# Substitutions in a nanobody against MTH_191

The target is the putative glutamine amidotransferase MTH_191 from Methanothermobacter thermautotrophicus.

Target sequence: CGIAGVVYKDGKLHSVGADMTRMLHALQHRGPDSAGFAIYGGLGLEENDYLLNIEVKDKPGLLDMVKETVELVSPIGSDEVIPSVENHIIYRCRITLESFSQLKPLIMDIDSIDDVIVLNGSHSFEMIKDVGSVLEIADRYDTWSKKGTHAIGHTRFSTESIVDRYHAHPFQSYIIPDITVVHNGQITNYWKIREPLERKGHIFETNNDTECIVHYVADKLASGYSLEEALEQSVKDMDGPFSYIVGTPQGVGIAKDQLGLRPGVMAENDEVFAVASEEVSLREVMDTSEVEQISPGEVRVYEI

Starting nanobody, numbered sequentially rather than by an antibody scheme: EVQLVESGGGLVQPGGSLRLSCAASGSIFSIYAMAWYRQAPGKGRELVAGISSGGSTSYADSVKGRFTISRDNAKNTLYLQMNSLRPEDTAVYYCTARIWEQTGYFDYWGQGTLVTVSS

Here is the predicted structure of the unmutated complex.
């Protein structure tokens, strides 16, 4: 598994989709499994607009049911259908809600339709996640053309497991808007972390330990912690070998376990901050001799 | 935009109690979190307690069981009830609000209110 992040310091639109595609491809060493992107800053949505990202089995009438369900709550703005593998399409549509609090209930209504899974809903970032190689996914979604201010990404490969789109990284929490996480490693005490979050009303959709991370970070942010404080506390509370990158509308944060057992490097120049599991990935977006290893227990936050 | 005004600080003896208030005004409809921070002389700011828009609370270990954060959404007011005060609680206390504005979060800070705990 590999994770990567890139941030342009000037806060302007750059080819972060192309950057992340090259970074993830450099991390992909064996046959395809899955890849995922969170690309921030380029959607240009009006206030109260959201982009829904929905996996729909490719069968007659089902997409129409999805559209009808959405239209009970919001007219559909621009939309598109992206053919995917395994007899599925990806339906993406722009909607308008009265407030952010309406988003999760709508997602749950759409999810109640058999053979339909909402992959995410968001305002400030575009989520792209699918099964296949990085290059196959990049061609399918045209990640090469995506602009933004910052992006995070994940790639995984295995010869032995079935992977679906919903369990690919990034993971997202809906307690506050637009928080995502990509992760490499294992949280060995995730049940201890998860139980208190469930008591507070966090709804977990999977048993994946990465989902635990995104809910934890979002919970701390919703409780008034700065991103840096949230990440510092996570390193104290979470056990196991892990490295993760959190995406927010303002930037990224990186955290590594106190033992520092997962690989990670970062570098920074006047224009760009980048982080990756391996140096070969980082060098796709930066030509520098000053590459830092991420230290055991290190937290780093870059906000634009 | 948003203005935060703290009140209720003062001098109190060890073991005493104070109640801090923070009035929020302005464009307040998208407040996602409110919190109290404090800064003792010569030290950095530290989170004391936070409360989410849904009412979920959190506390620093040093104040658990002694301090209670609450909010009154009708009055747009945040409170901190401080009981069993200790000299180490002496600090300037700041109210904060995390607000969604357009495509991002912004943290607003009050000017602070001084709490002194001494005999």
């Amino acid at each position: 598994c590999g994770i990567a992040g890139v941030v342009y310091k000037d806060g302007k639109l750059h080819s972060v989709g192309a950057d992340m595609t090259r970074m993830l491809h450099a991390l992909q060493h064996r046959g395809p499994d899955s890849a995922g992107f969170a690309i921030y800053g380029g959607l240009g949505l009006e206030e109260n607009d959201y982009l829904l990202n929905i996996e729909v089995k490719d069968k007659p009438g089902l997409l129409d049911m999805v559209k009808e369900t959405v239209e009970l709550v919001s007219p559909i703005g621009s939309d598109e259908v992206i053919p995917s593998v395994e007899n599925h399409i990806i339906y993406r549509c722009r909607i308008t809600l009265e407030s952010f609090s309406q988003l999760k209930p709508l997602i749950m209504d759409i999810d109640s339709i058999d053979d339909v899974i909402v992959l995410n809903g968001s305002h400030s970032f575009e989520m792209i996640k699918d099964v296949g190689s990085v290059l196959e996914i990049a061609d399918r979604y045209d990640t090469w053309s995506k602009k933004g201010t910052h992006a995070i990404g994940h790639t995984r490969f295995s010869t032995e497991s079935i992977v679906d789109r919903y369990h690919a990284h990034p993971f997202q929490s809906y307690i506050i808007p637009d928080i995502t996480v990509v992760h490499n490693g294992q949280i060995t005490n995730y049940w201890k972390i998860r139980e208190p979050l469930e008591r507070k009303g966090h709804i977990f959709e999977t048993n994946n330990d990465t989902e635990c991370i995104v809910h934890y970070v979002a919970d701390k942010l919703a409780s008034g912690y700065s991103l840096e404080e949230a990440l510092e506390q996570s390193v104290k509370d979470m056990d196991g070998p892990f490295s993760y990158i959190v995406g927010t509308p303002q930037g990224v944060g990186i955290a590594k376990d106190q033992l520092g057992l997962r690989p990670g490097v970062m570098a920074e120049n006047d224009e760009v901050f980048a982080v990756a599991s391996e140096e070969v990935s980082l060098r796709e977006v930066m030509d520098t001799s000053e590459v830092e290893q991420i230290s055991p227990g290190e937290v780093r936050v870059y906000e634009i | 935009e948003v203005q935060l005004v703290e009140s209720g600080g003062g001098l109190v003896q060890p073991g005493g109690s104070l109640r801090l208030s923070c009035a929020a005004s302005g464009s307040i409809f998208s407040i996602y979190a409110m919190a109290w921070y404090r800064q003792a002389p010569g030290k950095g700011r530290e989170l004391v307690a936070g409360i989410s828009s849904g009412g979920s609370t959190s506390y620093a270990d040093s104040v658990k069981g002694r301090f209670t954060i609450s909010r009154d959404n009708a009055k747009n007011t945040l409170y901190l009830q401080m009981n069993s005060l200790r000299p180490e609680d002496t600090a300037v206390y700041y109210c904060t609000a995390r607000i969604w504005e357009q495509t991002g979060y912004f943290d607003y800070w009050g000017q602070g209110t001084l709490v002194t705990v001494s005999s």

All structures and binding outcomes here are a model's predictions, not laboratory measurements.

## 1. Positions 58, 101 and 102

What follows from changing the nanobody's serine 58 to aspartate, glutamate 101 to threonine and glutamine 102 to histidine? Ser58 in CDR2 grazes target Ser223 and Tyr225. In CDR3, Glu101 has no lasting contact and Gln102 brushes target His123.

The trio is predicted to boost binding slightly, making this design the reference on which the next is built. Asp58 forms a salt bridge with target Lys220 and hydrogen-bonds to Tyr225, while His102 rests against target His123. These gains may just outweigh the packing that binder Tyr32 loses.

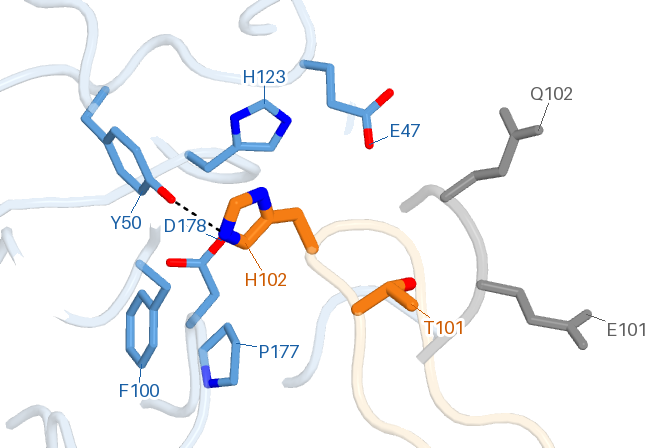
Glutamine 102 to histidine and glutamate 101 to threonine, overlaid on the new pose, with old side chains gray, new ones orange and target residues, including His123 and Pro177, blue. The close-ups each come from a single predicted structure, whose polar contacts are dashed; some don't hold up in repeat predictions, and the text doesn't count them.

## 2. Positions 51 and 103

Binder Ile51 shares a backbone hydrogen bond with target Ser223, and binder Thr103 skims target Pro249 and Gln250. What happens with isoleucine 51 to histidine and threonine 103 to isoleucine?

Predicted binding is about the same, so the reference stays. His51 loses the backbone bond, and both new residues meet the target only lightly, apparently gaining little from their size.

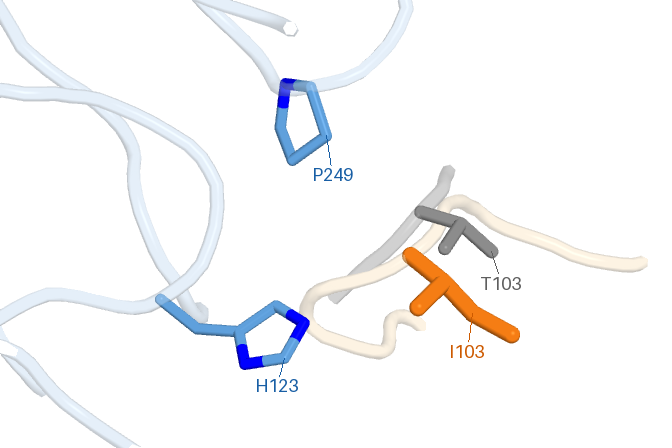
Threonine 103 to isoleucine near target His123 and Pro249.

## 3. Positions 96 and 103

How does CDR3 respond to threonine 96 to alanine and threonine 103 to serine? Thr96 lacks a steady target partner, while Thr103 brushes target Pro249 and Gln250.

This design is predicted to boost binding and becomes the reference. Neither residue gains contacts, but binder Arg98 acquires a salt bridge to target Glu229. Smaller side chains may let the loop settle differently.

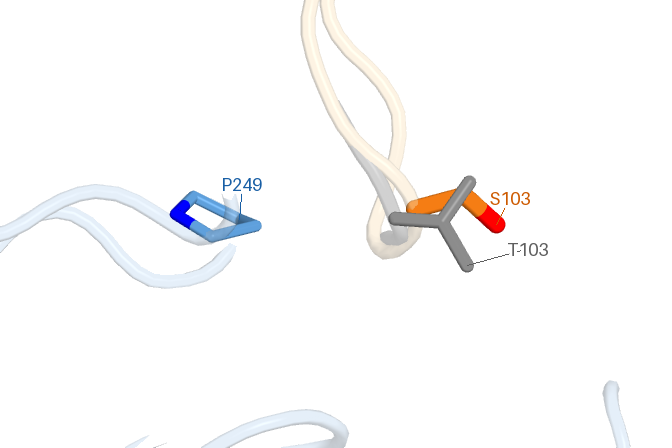
Threonine 103 to serine beside target Pro249.

## 4. Positions 35 and 103

Ala35 in CDR1 grazes target Gly224, as binder Ser103 does target Pro249 and Gln250. What comes of alanine 35 to serine and serine 103 to glutamate?

Binding is predicted to hold roughly steady, and the reference stands. Both contacts remain faint. Binder His102 gains a hydrogen bond to target His123 while binder Arg98 loses its salt bridge, possibly an even trade.

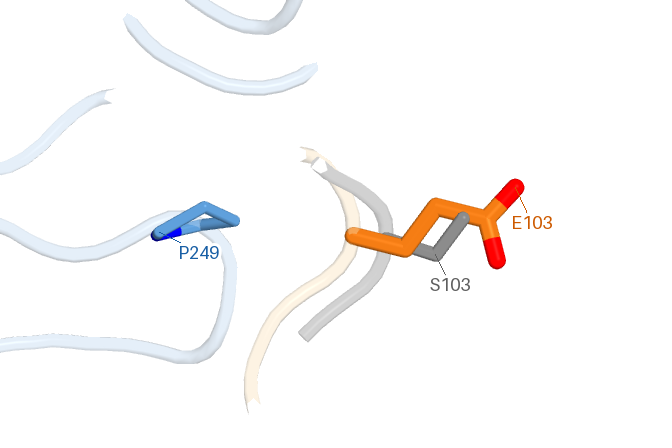
Serine 103 to glutamate beside target Pro249.

## 5. Positions 33 and 53

What do alanine 33 to valine and serine 53 to threonine do? Ala33 in CDR1 lies loosely along target Leu221 to Gly224, and Ser53 in CDR2 brushes target Ala222.

They are predicted to diminish binding and are dropped. Val33 presses against target Ala222, but Thr53 has no steady contact. Binder Ile51 loses its backbone bond and Arg98 its salt bridge, which may outweigh new hydrogen bonds elsewhere.

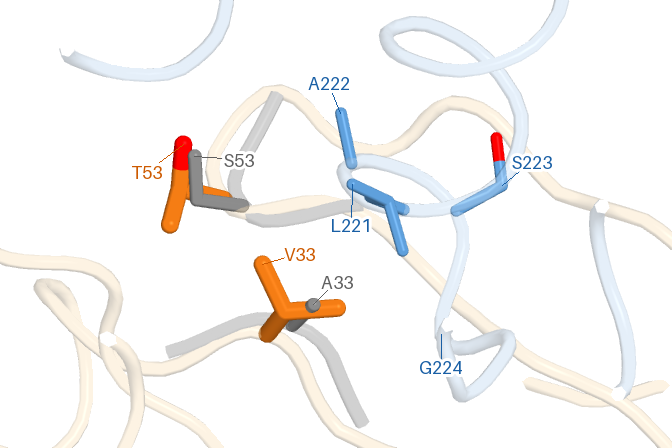
Alanine 33 to valine and serine 53 to threonine by target Leu221 to Gly224.

## 6. Positions 51, 58 and 102

Binder Ile51 bonds to the backbone of target Ser223, Asp58 engages target Lys220 and Tyr225, and His102 lies against target Tyr50, His123 and Pro177. What follows from isoleucine 51 to serine, aspartate 58 to glutamine and histidine 102 to tyrosine?

The combination is predicted to diminish binding greatly, so the reference remains. The nanobody cannot be placed reliably, leaving its contacts unknown. Losing the charge opposite target Lys220 is one plausible cause.

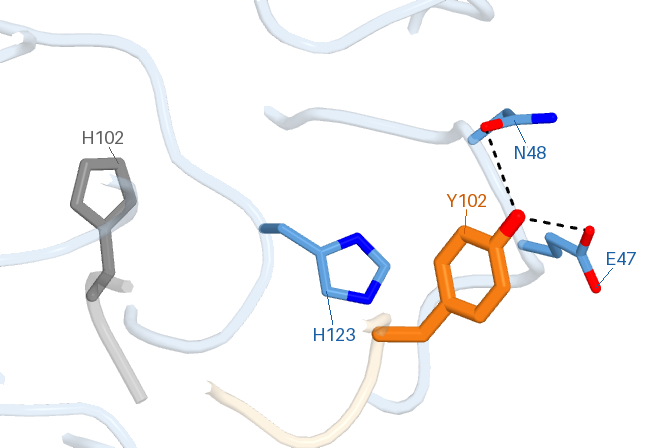
Histidine 102 to tyrosine, overlaid on the new pose, near target Glu47, Asn48 and His123.

## 7. Positions 31, 58 and 106

What about isoleucine 31 to serine, aspartate 58 to asparagine and phenylalanine 106 to serine? Of these binder residues, only Asp58 steadily engages the target, at Lys220 and Tyr225.

Predicted binding diminishes, and the design is set aside. Asn58 hydrogen-bonds to target Lys220 and Ser223 but, being neutral, forms no salt bridge. Charge may therefore matter, although either serine could contribute.

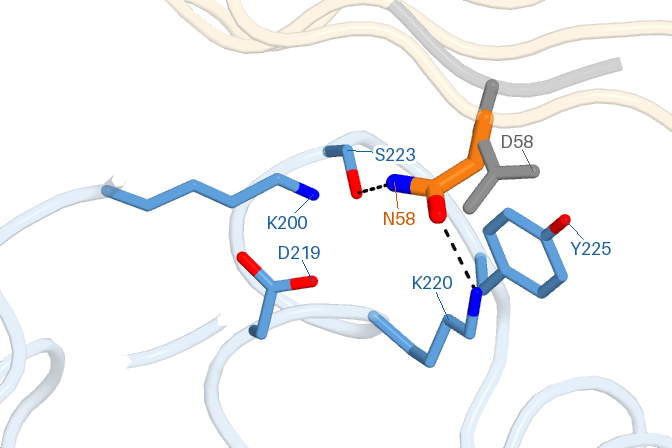
Aspartate 58 to asparagine among target Lys200, Lys220, Ser223 and Tyr225.

## 8. Positions 33 and 96

Binder Ala33 skims target Leu221 to Gly224, and binder Ala96 has no lasting contact. How does alanine 33 to valine fare with alanine 96 to valine?

The pair is predicted to boost binding, giving a new reference. Val33 sits against target Ala222 and Ser223, and binder Tyr37 bonds to the backbone of target Gly224 and Ser226, although binder Arg98 loses its salt bridge. The contrast with design 5 suggests that the accompanying substitution matters, with Val96, which lacks steady target contact, perhaps acting indirectly.

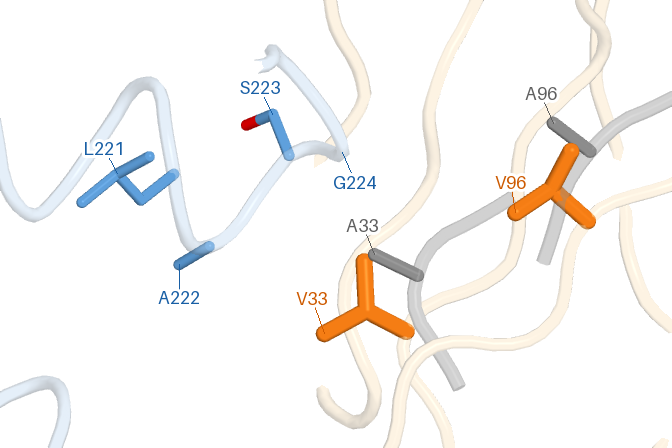
Alanines 33 and 96 to valine, with target Leu221 to Gly224.

## 9. Positions 28, 31 and 35

Within CDR1, what results from isoleucine 28 to threonine, isoleucine 31 to aspartate and alanine 35 to serine? Neither isoleucine has a steady target partner, and Ala35 grazes target Gly224.

Little change in binding is predicted, and the reference is retained. Thr28 and Asp31 remain unengaged and Ser35 only brushes target Ser223 and Gly224, so the added polarity seems to go unused.

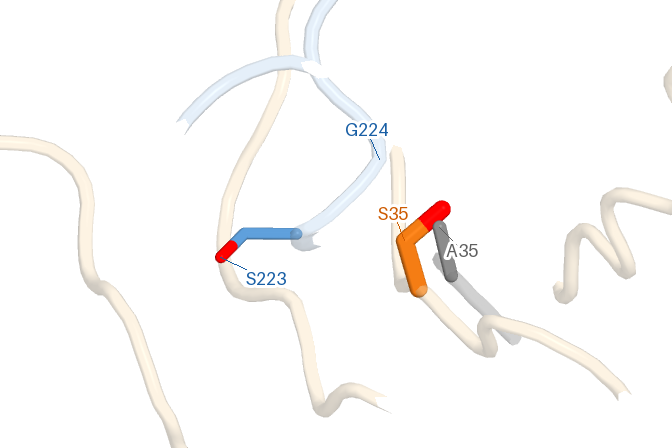
Alanine 35 to serine near target Ser223 and Gly224.

## 10. Positions 27 and 28

Binder Ser27 and Ile28 make no lasting target contact. What is the effect of serine 27 to phenylalanine and isoleucine 28 to threonine?

These substitutions are predicted to diminish binding and are discarded. Neither engages the target, yet the framework's Tyr37 loses its bonds to the target backbone and Leu47 its packing against target Gly224. A change in CDR1 shape might be responsible.

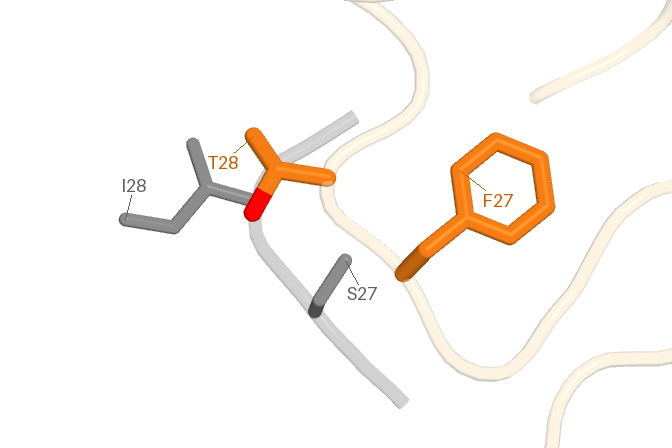
Serine 27 to phenylalanine and isoleucine 28 to threonine, with no target residue nearby.

## 11. Positions 33 and 56

What happens with valine 33 to alanine and serine 56 to asparagine? Val33 rests on target Ala222 and Ser223, and Ser56 in CDR2 grazes target Lys200.

Binding is predicted to diminish, leaving the reference in place. Asn56 lies against target Lys200, but Ala33 keeps only faint contacts, and binder Tyr37 and Leu47 suffer the same losses as in design 10. A looser fit around target Gly224 may be the cost.

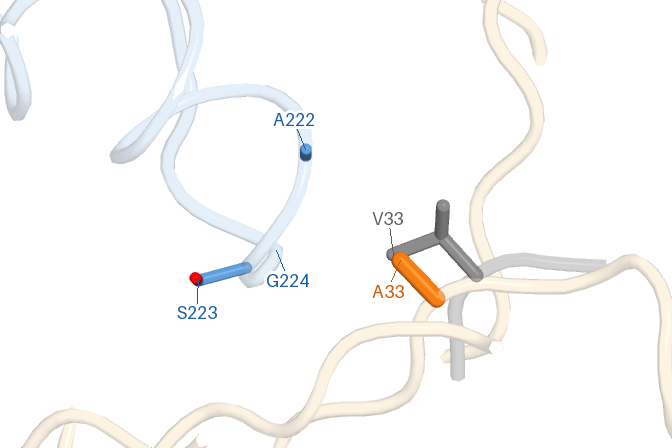
Valine 33 to alanine by target Ala222, Ser223 and Gly224.

## 12. Positions 33 and 35

Binder Val33 still rests on target Ala222 and Ser223, and binder Ala35 skims target Gly224. What if valine 33 to alanine accompanies alanine 35 to serine?

Together they are predicted to boost binding, and this becomes the reference. Both new residues touch the target lightly, binder Asp58 gains packing against target Lys220, and binder Tyr37 keeps its bonds to the target backbone. The contacts do not clearly explain the gain.

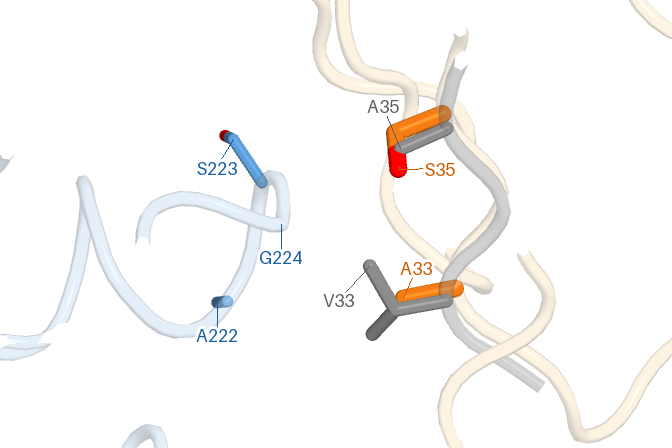
Valine 33 to alanine and alanine 35 to serine by target Ala222 to Gly224.

## 13. Positions 28 and 106

How do isoleucine 28 to threonine and phenylalanine 106 to serine fare, when neither binder residue steadily touches the target?

The design is predicted to diminish binding and is not kept. Neither new residue engages the target, so contacts offer no explanation. Design 7 also contains Ser106, hinting that the aromatic ring supports CDR3.

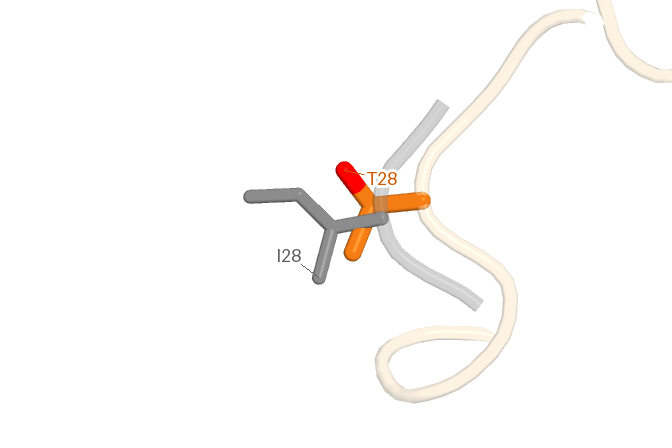
Isoleucine 28 to threonine, with no target residue nearby.

## 14. Positions 50 and 52

In CDR2, Gly50 brushes target Ser223 and Ser52 brushes target Ala222. What follows from glycine 50 to isoleucine and serine 52 to leucine?

Predicted binding diminishes sharply, and the reference stays. No reliable binding arrangement emerges. The bulky side chains may crowd the end of the target helix, though their effects cannot be separated.

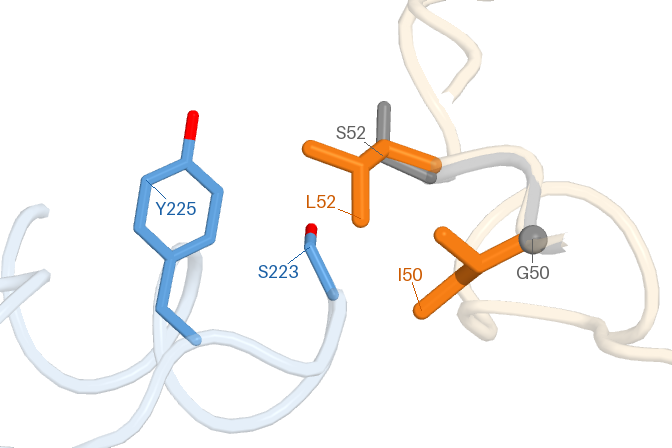
Serine 52 to leucine and glycine 50 to isoleucine, overlaid on the new pose, near target Ser223 and Tyr225.

## 15. Positions 33, 53 and 56

What comes of alanine 33 to isoleucine, serine 53 to threonine and serine 56 to asparagine? In the binder, Ala33 grazes target Ala222, Ser53 has no steady contact, and Ser56 skims target Lys200 and Ser223.

This set is predicted to boost binding and becomes the reference. Ile33 fits against target Ala222 and Ser223, Asn56 hydrogen-bonds to the backbone of target Lys200, and binder Leu47 regains target Gly224. Thr53 stays unengaged. Since Asn56 also appears in design 11, any benefit probably depends on its companions.

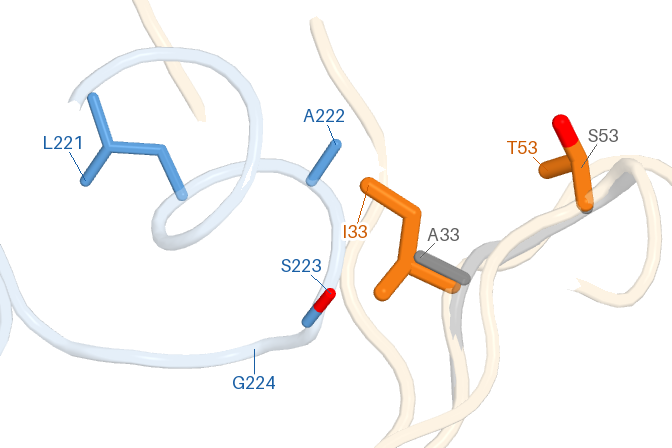
Alanine 33 to isoleucine and serine 53 to threonine by target Leu221 to Gly224.

## 16. Position 102

Binder His102 lies against target Glu47 and His123, hydrogen-bonding to the latter. What does histidine 102 to tyrosine do alone?

It is predicted to diminish binding, so histidine stays. Tyr102 keeps both neighbours but hydrogen-bonds to target Asn48 instead, and binder Asp58 loses packing against target Lys220. The shorter histidine may suit target His123 better.

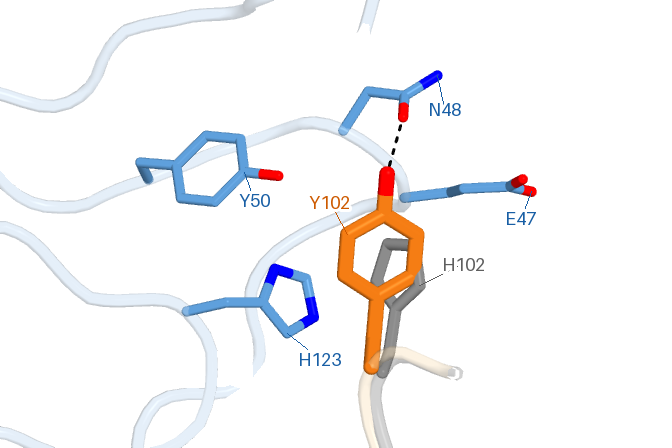
Histidine 102 to tyrosine among target Glu47, Asn48, Tyr50 and His123.

## What the predictions favor

Design 15 is the best overall, predicted to bind far better than the starting nanobody, with a confidently modelled interface. It carries Ile33, Ser35, Thr53, Asn56, Asp58, Val96, Thr101, His102 and Ser103.

Its sequence: EVQLVESGGGLVQPGGSLRLSCAASGSIFSIYIMSWYRQAPGKGRELVAGISTGGNTDYADSVKGRFTISRDNAKNTLYLQMNSLRPEDTAVYYCVARIWTHSGYFDYWGQGTLVTVSS

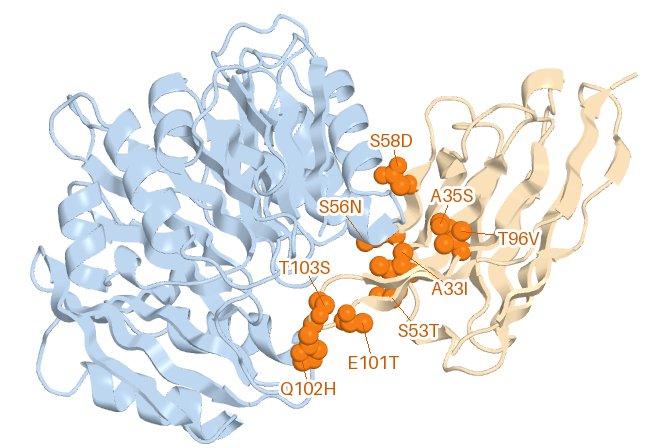
The final complex, with the target pale blue, the nanobody pale orange and substituted side chains as orange spheres.

The predictions favor a close fit around target Lys220 to Tyr225. Binder Ile33 and Leu47 supply nonpolar packing, while Tyr37 and Arg98 hydrogen-bond to the target backbone. A negative charge at binder position 58 pairs with target Lys200 and Lys220, and an amide at 56 reaches the backbone of target Lys200.

In CDR3, aromatic Trp100 covers target Ile176, Pro177, Ile179 and Leu221, and the Tyr105 backbone bonds to target Gln250. Like binder Tyr37, Leu47 and Arg98, these two are never varied, so their importance is inferred from contacts. Histidine over tyrosine at 102 is the only preference tested alone, and the preferred size at 33 depends on accompanying substitutions.

On the less direct evidence of combined substitutions, the predictions favor avoiding bulk at binder positions 50 and 52, a neutral residue at 58, phenylalanine at 27 and serine in place of Phe106.